Side-chain swaps in a minibinder against a 2'-5' RNA ligase superfamily protein

The target was a 2'-5' RNA ligase superfamily protein from Actinomycetes. Its site combined an aromatic stretch of helix, strands bearing both polar and hydrophobic side chains, and loops carrying several aspartates and an arginine.

Target sequence: MGDAGHSVLQIPVPELEEFVRGRHAHYDPGFVSADPAFVHAHVTALGPFLPSLDGHARERLTAVVARTTPFEVVLERVATFPDGIIHLVPEPARPFQELTMRLFAAFPECPPYAGAYDEVLPHLTLDLRSSEVSEASTRAALADLLPVRVHAERLDLAWWADGDCRLLESWQLGAV

Starting binder, 66 residues: IDEVDGLKVLQEQSFTYEGIPYRVFSVAKDEEGPIEFKALSDDPDADVDKALPTFKKQLLDYFLSQ

Computed backbone of the complex, before any changes:
Amino acid sequence: MGDAGHSVLQIPVPELEEFVRGRHAHYDPGFVSADPAFVHAHVTALGPFLPSLDGHARERLTAVVARTTPFEVVLERVATFPDGIIHLVPEPARPFQELTMRLFAAFPECPPYAGAYDEVLPHLTLDLRSSEVSEASTRAALADLLPVRVHAERLDLAWWADGDCRLLESWQLGAV
Amino acid sequence: IDEVDGLKVLQEQSFTYEGIPYRVFSVAKDEEGPIEFKALSDDPDADVDKALPTFKKQLLDYFLSQ
């Protein structure tokens, strides 16, 4: 880990932005973006991604984007990973899994989650379990927002770093 | 290890801080209780009071940037 940040290819979910951004502000204001185009609430498609996007990498990425049809999933089910990360599970998960695998096939240098996990489990991170935050309290906080119907049509390349979270570039799925 | 300080261990991780290895445990009273973190090291130069806040900061940064 050098330090200074990393990029992520992600599908934004602006419907949950106020909640997710608020949790970032609660935990570390350095991870609240000053960029109005940056959407904190997202499902990761591939991350960590490349440190910079040159012309060859851009051509490969554009090709994946062009052949990925926009899709719909529902976010409703709240779950918790063993490390305490509370998240939403997209249903169906397959379109996200297929997108990640197409990206990984095009960018084998970027294994999903830096190779830390054996499976791709698409999710939208909500909060961290603690003495004050539980799966149940998170469901209650989101009761008026869920279910969220996600029309995945835009892929964002985002930079994530303490004090420097910003949108680098976006593509429309299915477009040239 | 099944328990640390009377709390159930949910997960154990390795963490190296200033060249010293620590074992960091996520713990809770039960599977639905609040999660806390505990750290242990056999190294006589270990300083849990410095290492654990650094671990927590790095975990938060990971949570906030995935």

The binder's C-terminal helix initially laid Leu60, Phe63 and Leu64 against target Tyr27, while a binder loop ran beside target Arg129. All structures and outcomes here were computed, and remain plausible predictions untested by experiment. Each mutant was built on the current lead and replaced it only by ranking better.

The first swap, F63R, replaced a helix phenylalanine that touched target Tyr27 and Thr125 through Leu128. The mutant ranked better and became the current lead. Arg63 lay against target Phe81 and Ile85, formed a salt bridge with Asp83 and hydrogen-bonded to Tyr117, suggesting that this neighboring patch offered the position a better fit.

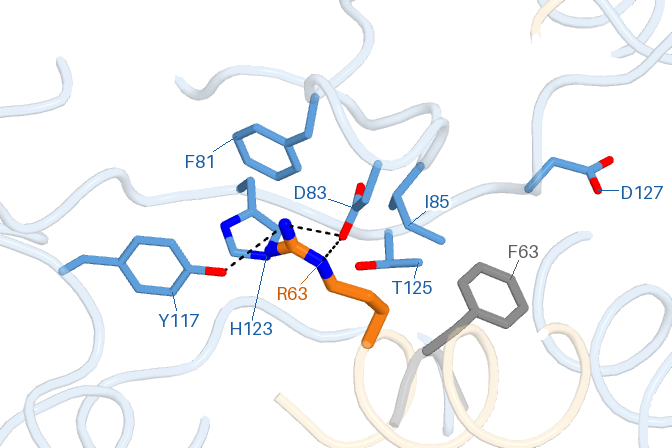
F63R, with the old side chain gray, the new one orange, and target residues including Asp83, Ile85 and Tyr117 blue. The close-ups each come from a single predicted structure, whose polar contacts are dashed; some don't hold up in repeat predictions, and the text doesn't count them.

I35V shortened a loop residue touching target Arg129, while R63F removed the arginine paired with target Asp83. This mutant ranked worse. It could not be placed reliably on the target, although the decline was consistent with the earlier preference for arginine over phenylalanine.

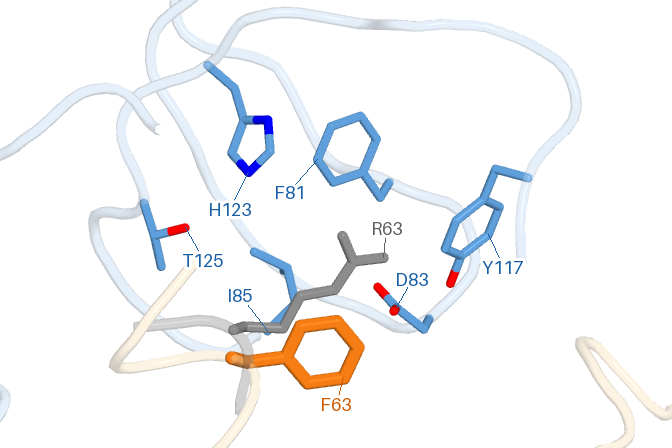
R63F near target Phe81, Asp83, Ile85 and Tyr117.

In the helix, L59W replaced a leucine touching target Asp83, and S65F a serine that bonded to target His6 and touched Trp160. The ranking hardly moved. Trp59 added target Ile85 and Leu128, and Phe65 met target His24, Tyr27, Phe31 and Trp160. Extra packing may have offset the lost hydrogen bonds.

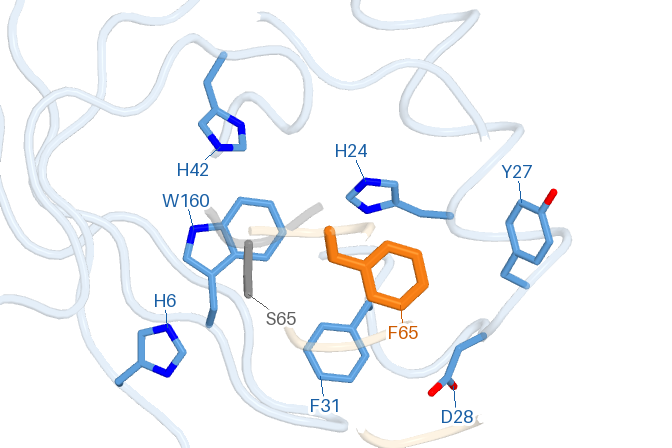
S65F among target His6, Tyr27, Phe31 and Trp160.

K56T changed a helix lysine that only grazed target Leu128. The mutant ranked about the same. Thr56 made no lasting contact, so the position probably contributed little to the interface.

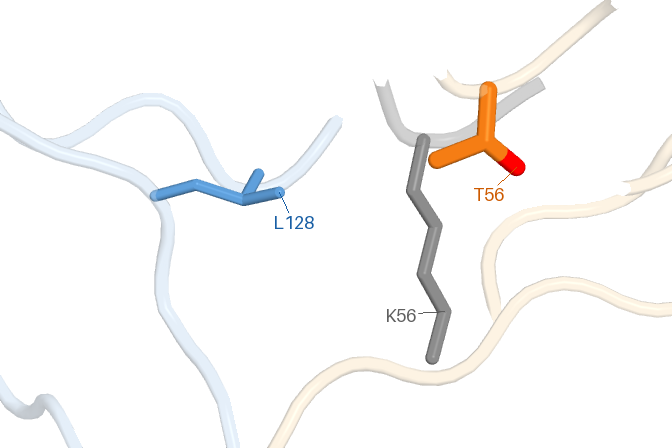
K56T beside target Leu128.

E32D shortened a loop glutamate whose backbone bonded to target Arg129. The rank was essentially unchanged. Asp32 merely brushed the arginine, suggesting that this particular bond was dispensable.

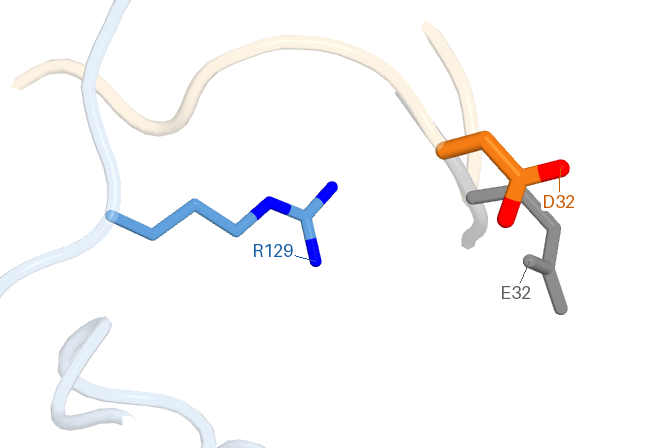
E32D beside target Arg129.

T16E altered a strand threonine with no steady partner, and Q58L a helix glutamine resting on target Met1. The pair ranked worse. No dependable pose emerged, leaving the cause unresolved.

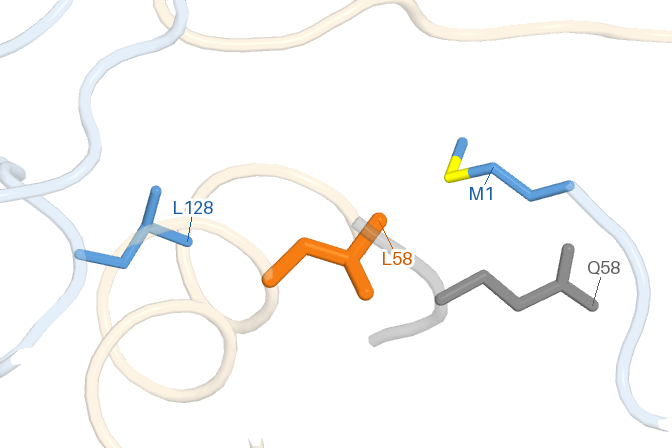
Q58L near target Met1 and Leu128, with the mutant laid onto the earlier design's pose.

F55L trimmed a helix phenylalanine that had no lasting target contact. The mutant ranked far better and took the lead. Leu55 had no such contact either, but binder Leu10 now reached target Asp83, binder Ile35 met target Leu128, and binder Lys57 paired with target Asp162. The effect was presumably indirect, perhaps through how the helix settled against the rest of the binder.

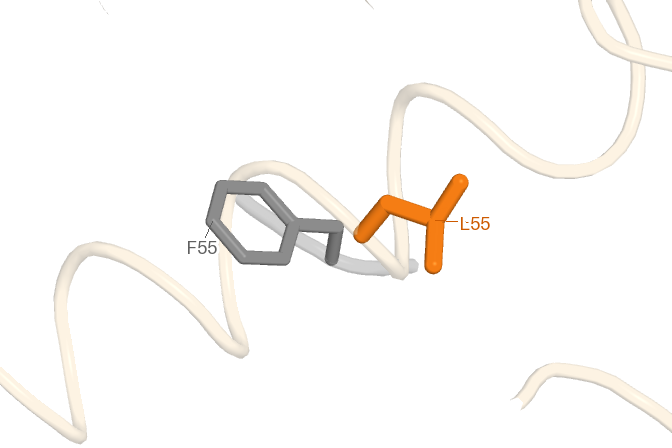
F55L, with the old binder laid onto the new pose and no target residue close enough to draw.

L10V shortened the strand leucine on target Asp83, while S65D replaced the serine contacting target His6, Phe31, His42 and Trp160. Together they ranked far worse. Both new residues kept most of these contacts, but binder Lys57 lost its salt bridge to target Asp162. Burying a carboxylate beside a tryptophan may have been costly, though the swaps were not separated.

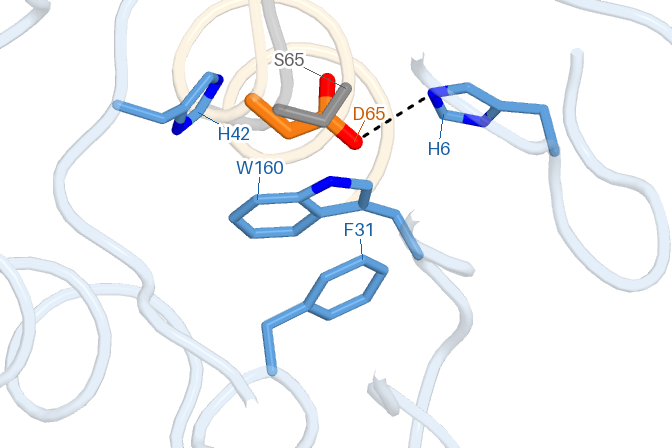
S65D among target His6, Phe31, His42 and Trp160.

I35V was next combined with R63I. Ile35 had touched target Leu128 and Arg129, and Arg63 target Asp83 and Ile85. The mutant ranked better, and both swaps were kept. Val35 added a backbone-to-backbone hydrogen bond with target Arg129, while Ile63 stayed on target Ile85, so the salt bridge was apparently not essential. The earlier Val35 mutant had phenylalanines at both 55 and 63, so the contrast could not be assigned to one position.

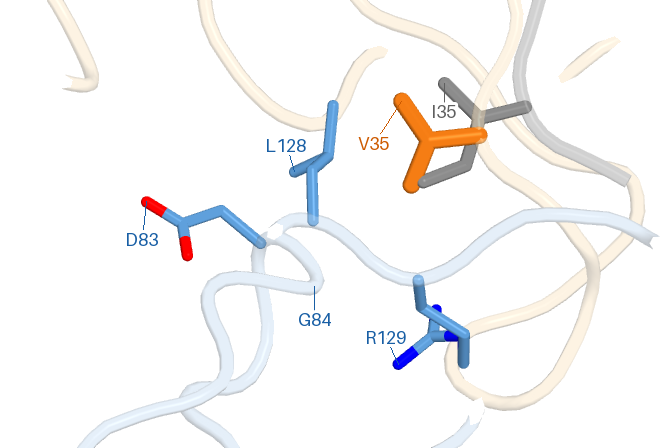
I35V near target Asp83, Gly84, Leu128 and Arg129.

P34T, Y62M and S65H replaced a loop proline on target Ser130, a helix tyrosine on target Met1 and His6, and the serine bonded to target His6 and His42. This combination ranked far worse. The binder adopted a different pose, with Thr34 disengaged, Met62 on target Asp83, and His65 against target His123 and Thr125. Changing three contact points at once probably undermined the earlier arrangement.

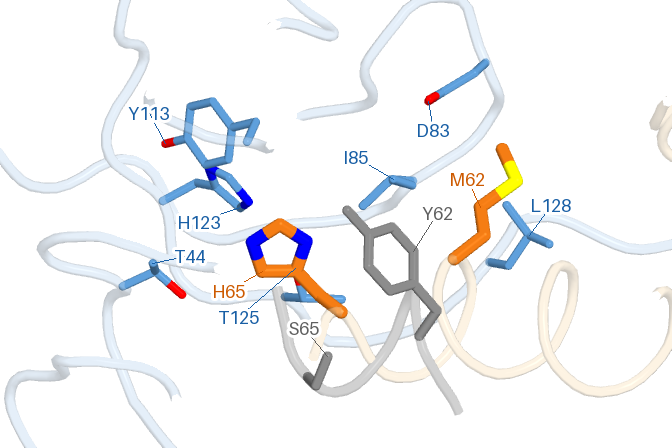
S65H and Y62M with target residues including Asp83, His123 and Thr125.

T16S changed a threonine whose backbone now bonded to target Asp3. With it came D61L, at a helix aspartate close to target Asp28 and Asp162, and S65Q, at the serine beside target His6. The mutant ranked better and became the current lead. Ser16 bonded to target Asp3, Leu61 covered target Phe31 and Trp160 through Asp162, and Gln65 kept the bond to target His6 while reaching Thr44 and Val8. Relief of charge repulsion, hydrophobic packing and the longer polar side chain could all have contributed.

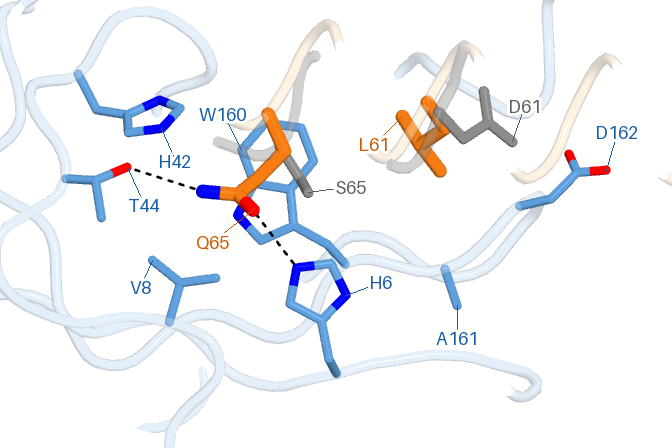
S65Q and D61L with target residues including His6, Thr44, Trp160 and Asp162.

L10H exchanged the leucine lying on target Asp83. It ranked level with the current lead. His10 touched the same aspartate, suggesting that either side chain could fill this space.

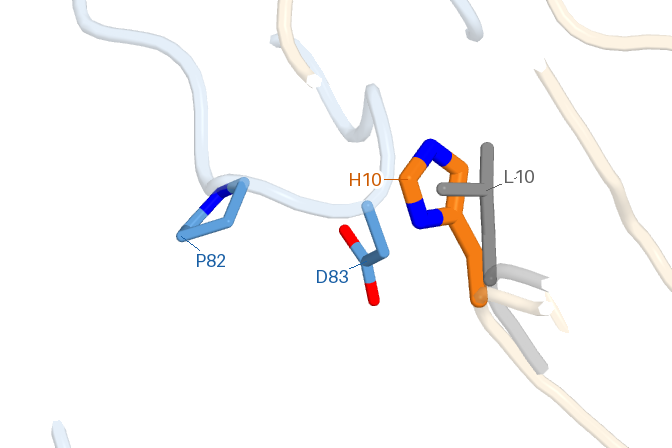
L10H beside target Pro82 and Asp83.

S14D altered a strand serine skimming the target's N-terminus, K57Y removed the lysine bridging target Asp28 and Asp162, and Q65N shortened the glutamine bonded to target His6 and Thr44. The result ranked far worse and had no trustworthy pose. Lost charge pairing and a shorter amide were plausible causes, as was a new acid near target Asp3.

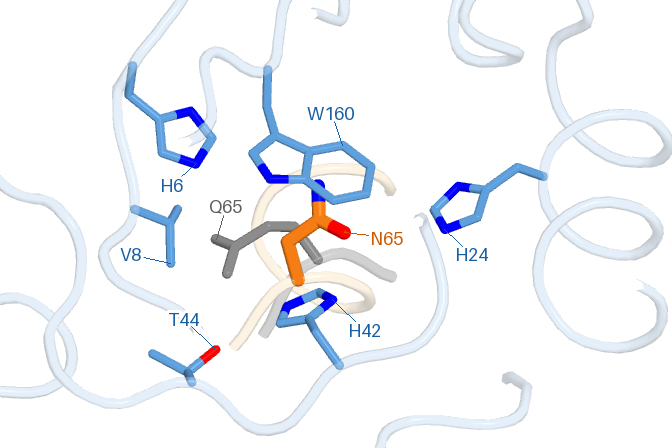
Q65N with target residues including His6, His42, Thr44 and Trp160.

In the loop, D30T changed an aspartate at the fringe of target Arg129, and G33N a glycine whose backbone bonded to it. The mutant ranked worse. Both contacts persisted, although binder Ser16 lost its bond to target Asp3. The local contacts did not explain the decline, but glycine may have suited the loop's shape.

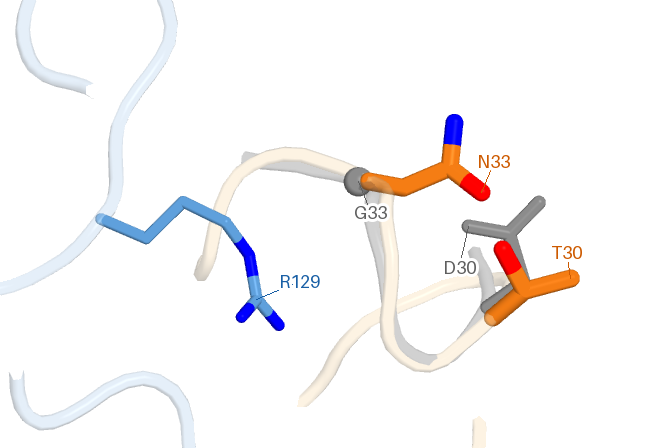
G33N and D30T beside target Arg129.

Q11R replaced a strand glutamine bonded to target Asp83, G33A the same loop glycine, and L61I the leucine spanning target Phe31 and Trp160 through Asp162. These swaps ranked worse. Arg11 formed a salt bridge with target Asp83 and Ala33 kept its backbone bond, but Ile61 touched only target Phe31, and binder Lys57 lost target Asp162. Isoleucine's branching near the backbone may have fitted poorly, or the loop may again have missed its glycine.

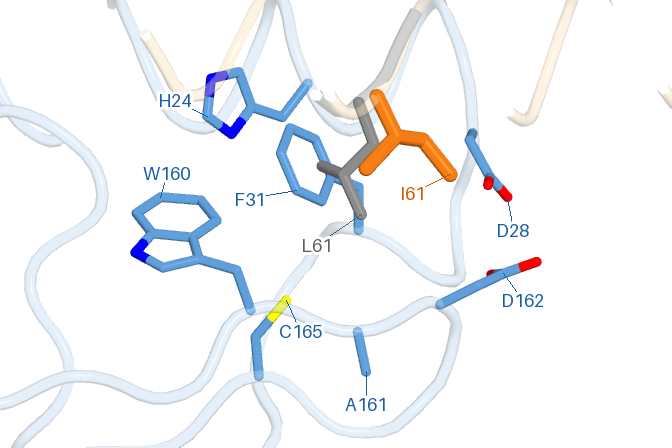
L61I with target residues including Phe31, Trp160, Ala161 and Asp162.

Q11E alone changed the glutamine bonded to target Asp83. It ranked worse. Glu11 gained a hydrogen bond to target Tyr117 but placed its negative charge beside that aspartate, and repulsion probably outweighed the gain.

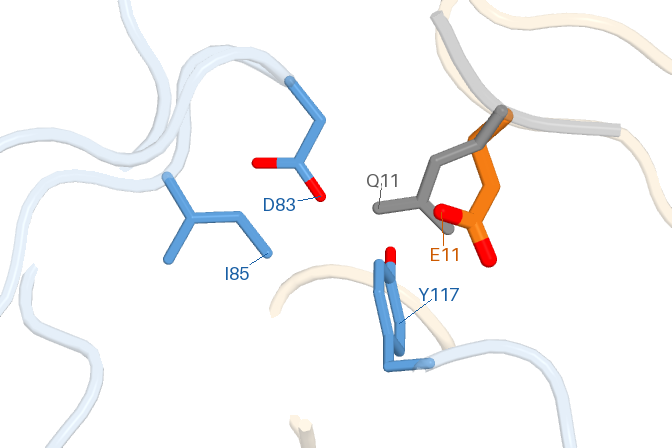
Q11E near target Asp83, Ile85 and Tyr117.

S14F and D30Q replaced residues in glancing contact with the target's N-terminus and Arg129, respectively. The ranking stayed about the same. Neither new side chain held a target contact, consistent with both positions being peripheral.

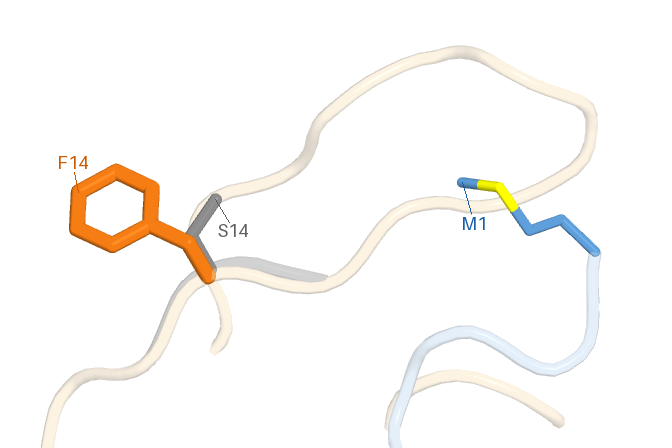
S14F near target Met1.

The best design overall was therefore the lead carrying T16S, I35V, F55L, D61L, F63I and S65Q. It ranked far better than the start, and its interface was predicted with confidence.

Final sequence: IDEVDGLKVLQEQSFSYEGIPYRVFSVAKDEEGPVEFKALSDDPDADVDKALPTLKKQLLLYILQQ

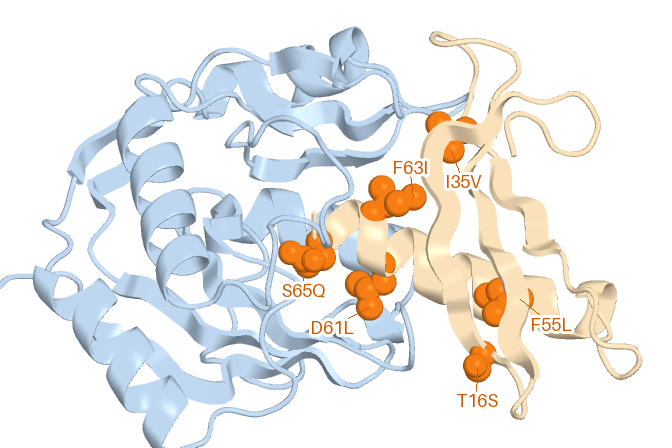
The final complex, with the target pale blue, the binder pale orange, and side chains that differ from the start as orange spheres.

The predictions favored a binder helix with leucines at 60, 61 and 64 over target Tyr27, Phe31 and Trp160, and Ile63 against target Ile85 and Leu128. Around this hydrophobic center they favored matched polar groups: Lys57 between target Asp28 and Asp162, Gln65 reaching target His6 and Thr44, and neutral Gln11 at target Asp83. The binder loop containing Gly33 and Val35 held target Arg129 through backbone bonds, and leucine was strongly preferred to phenylalanine at 55, away from direct contact.

The clearest things to avoid were an acid at binder position 11 and phenylalanine at 63. Less certainly, because the swaps came in groups, the predictions also disfavored aspartate or isoleucine at 61, aspartate, histidine or asparagine at 65, and the loss of Lys57 or Gly33.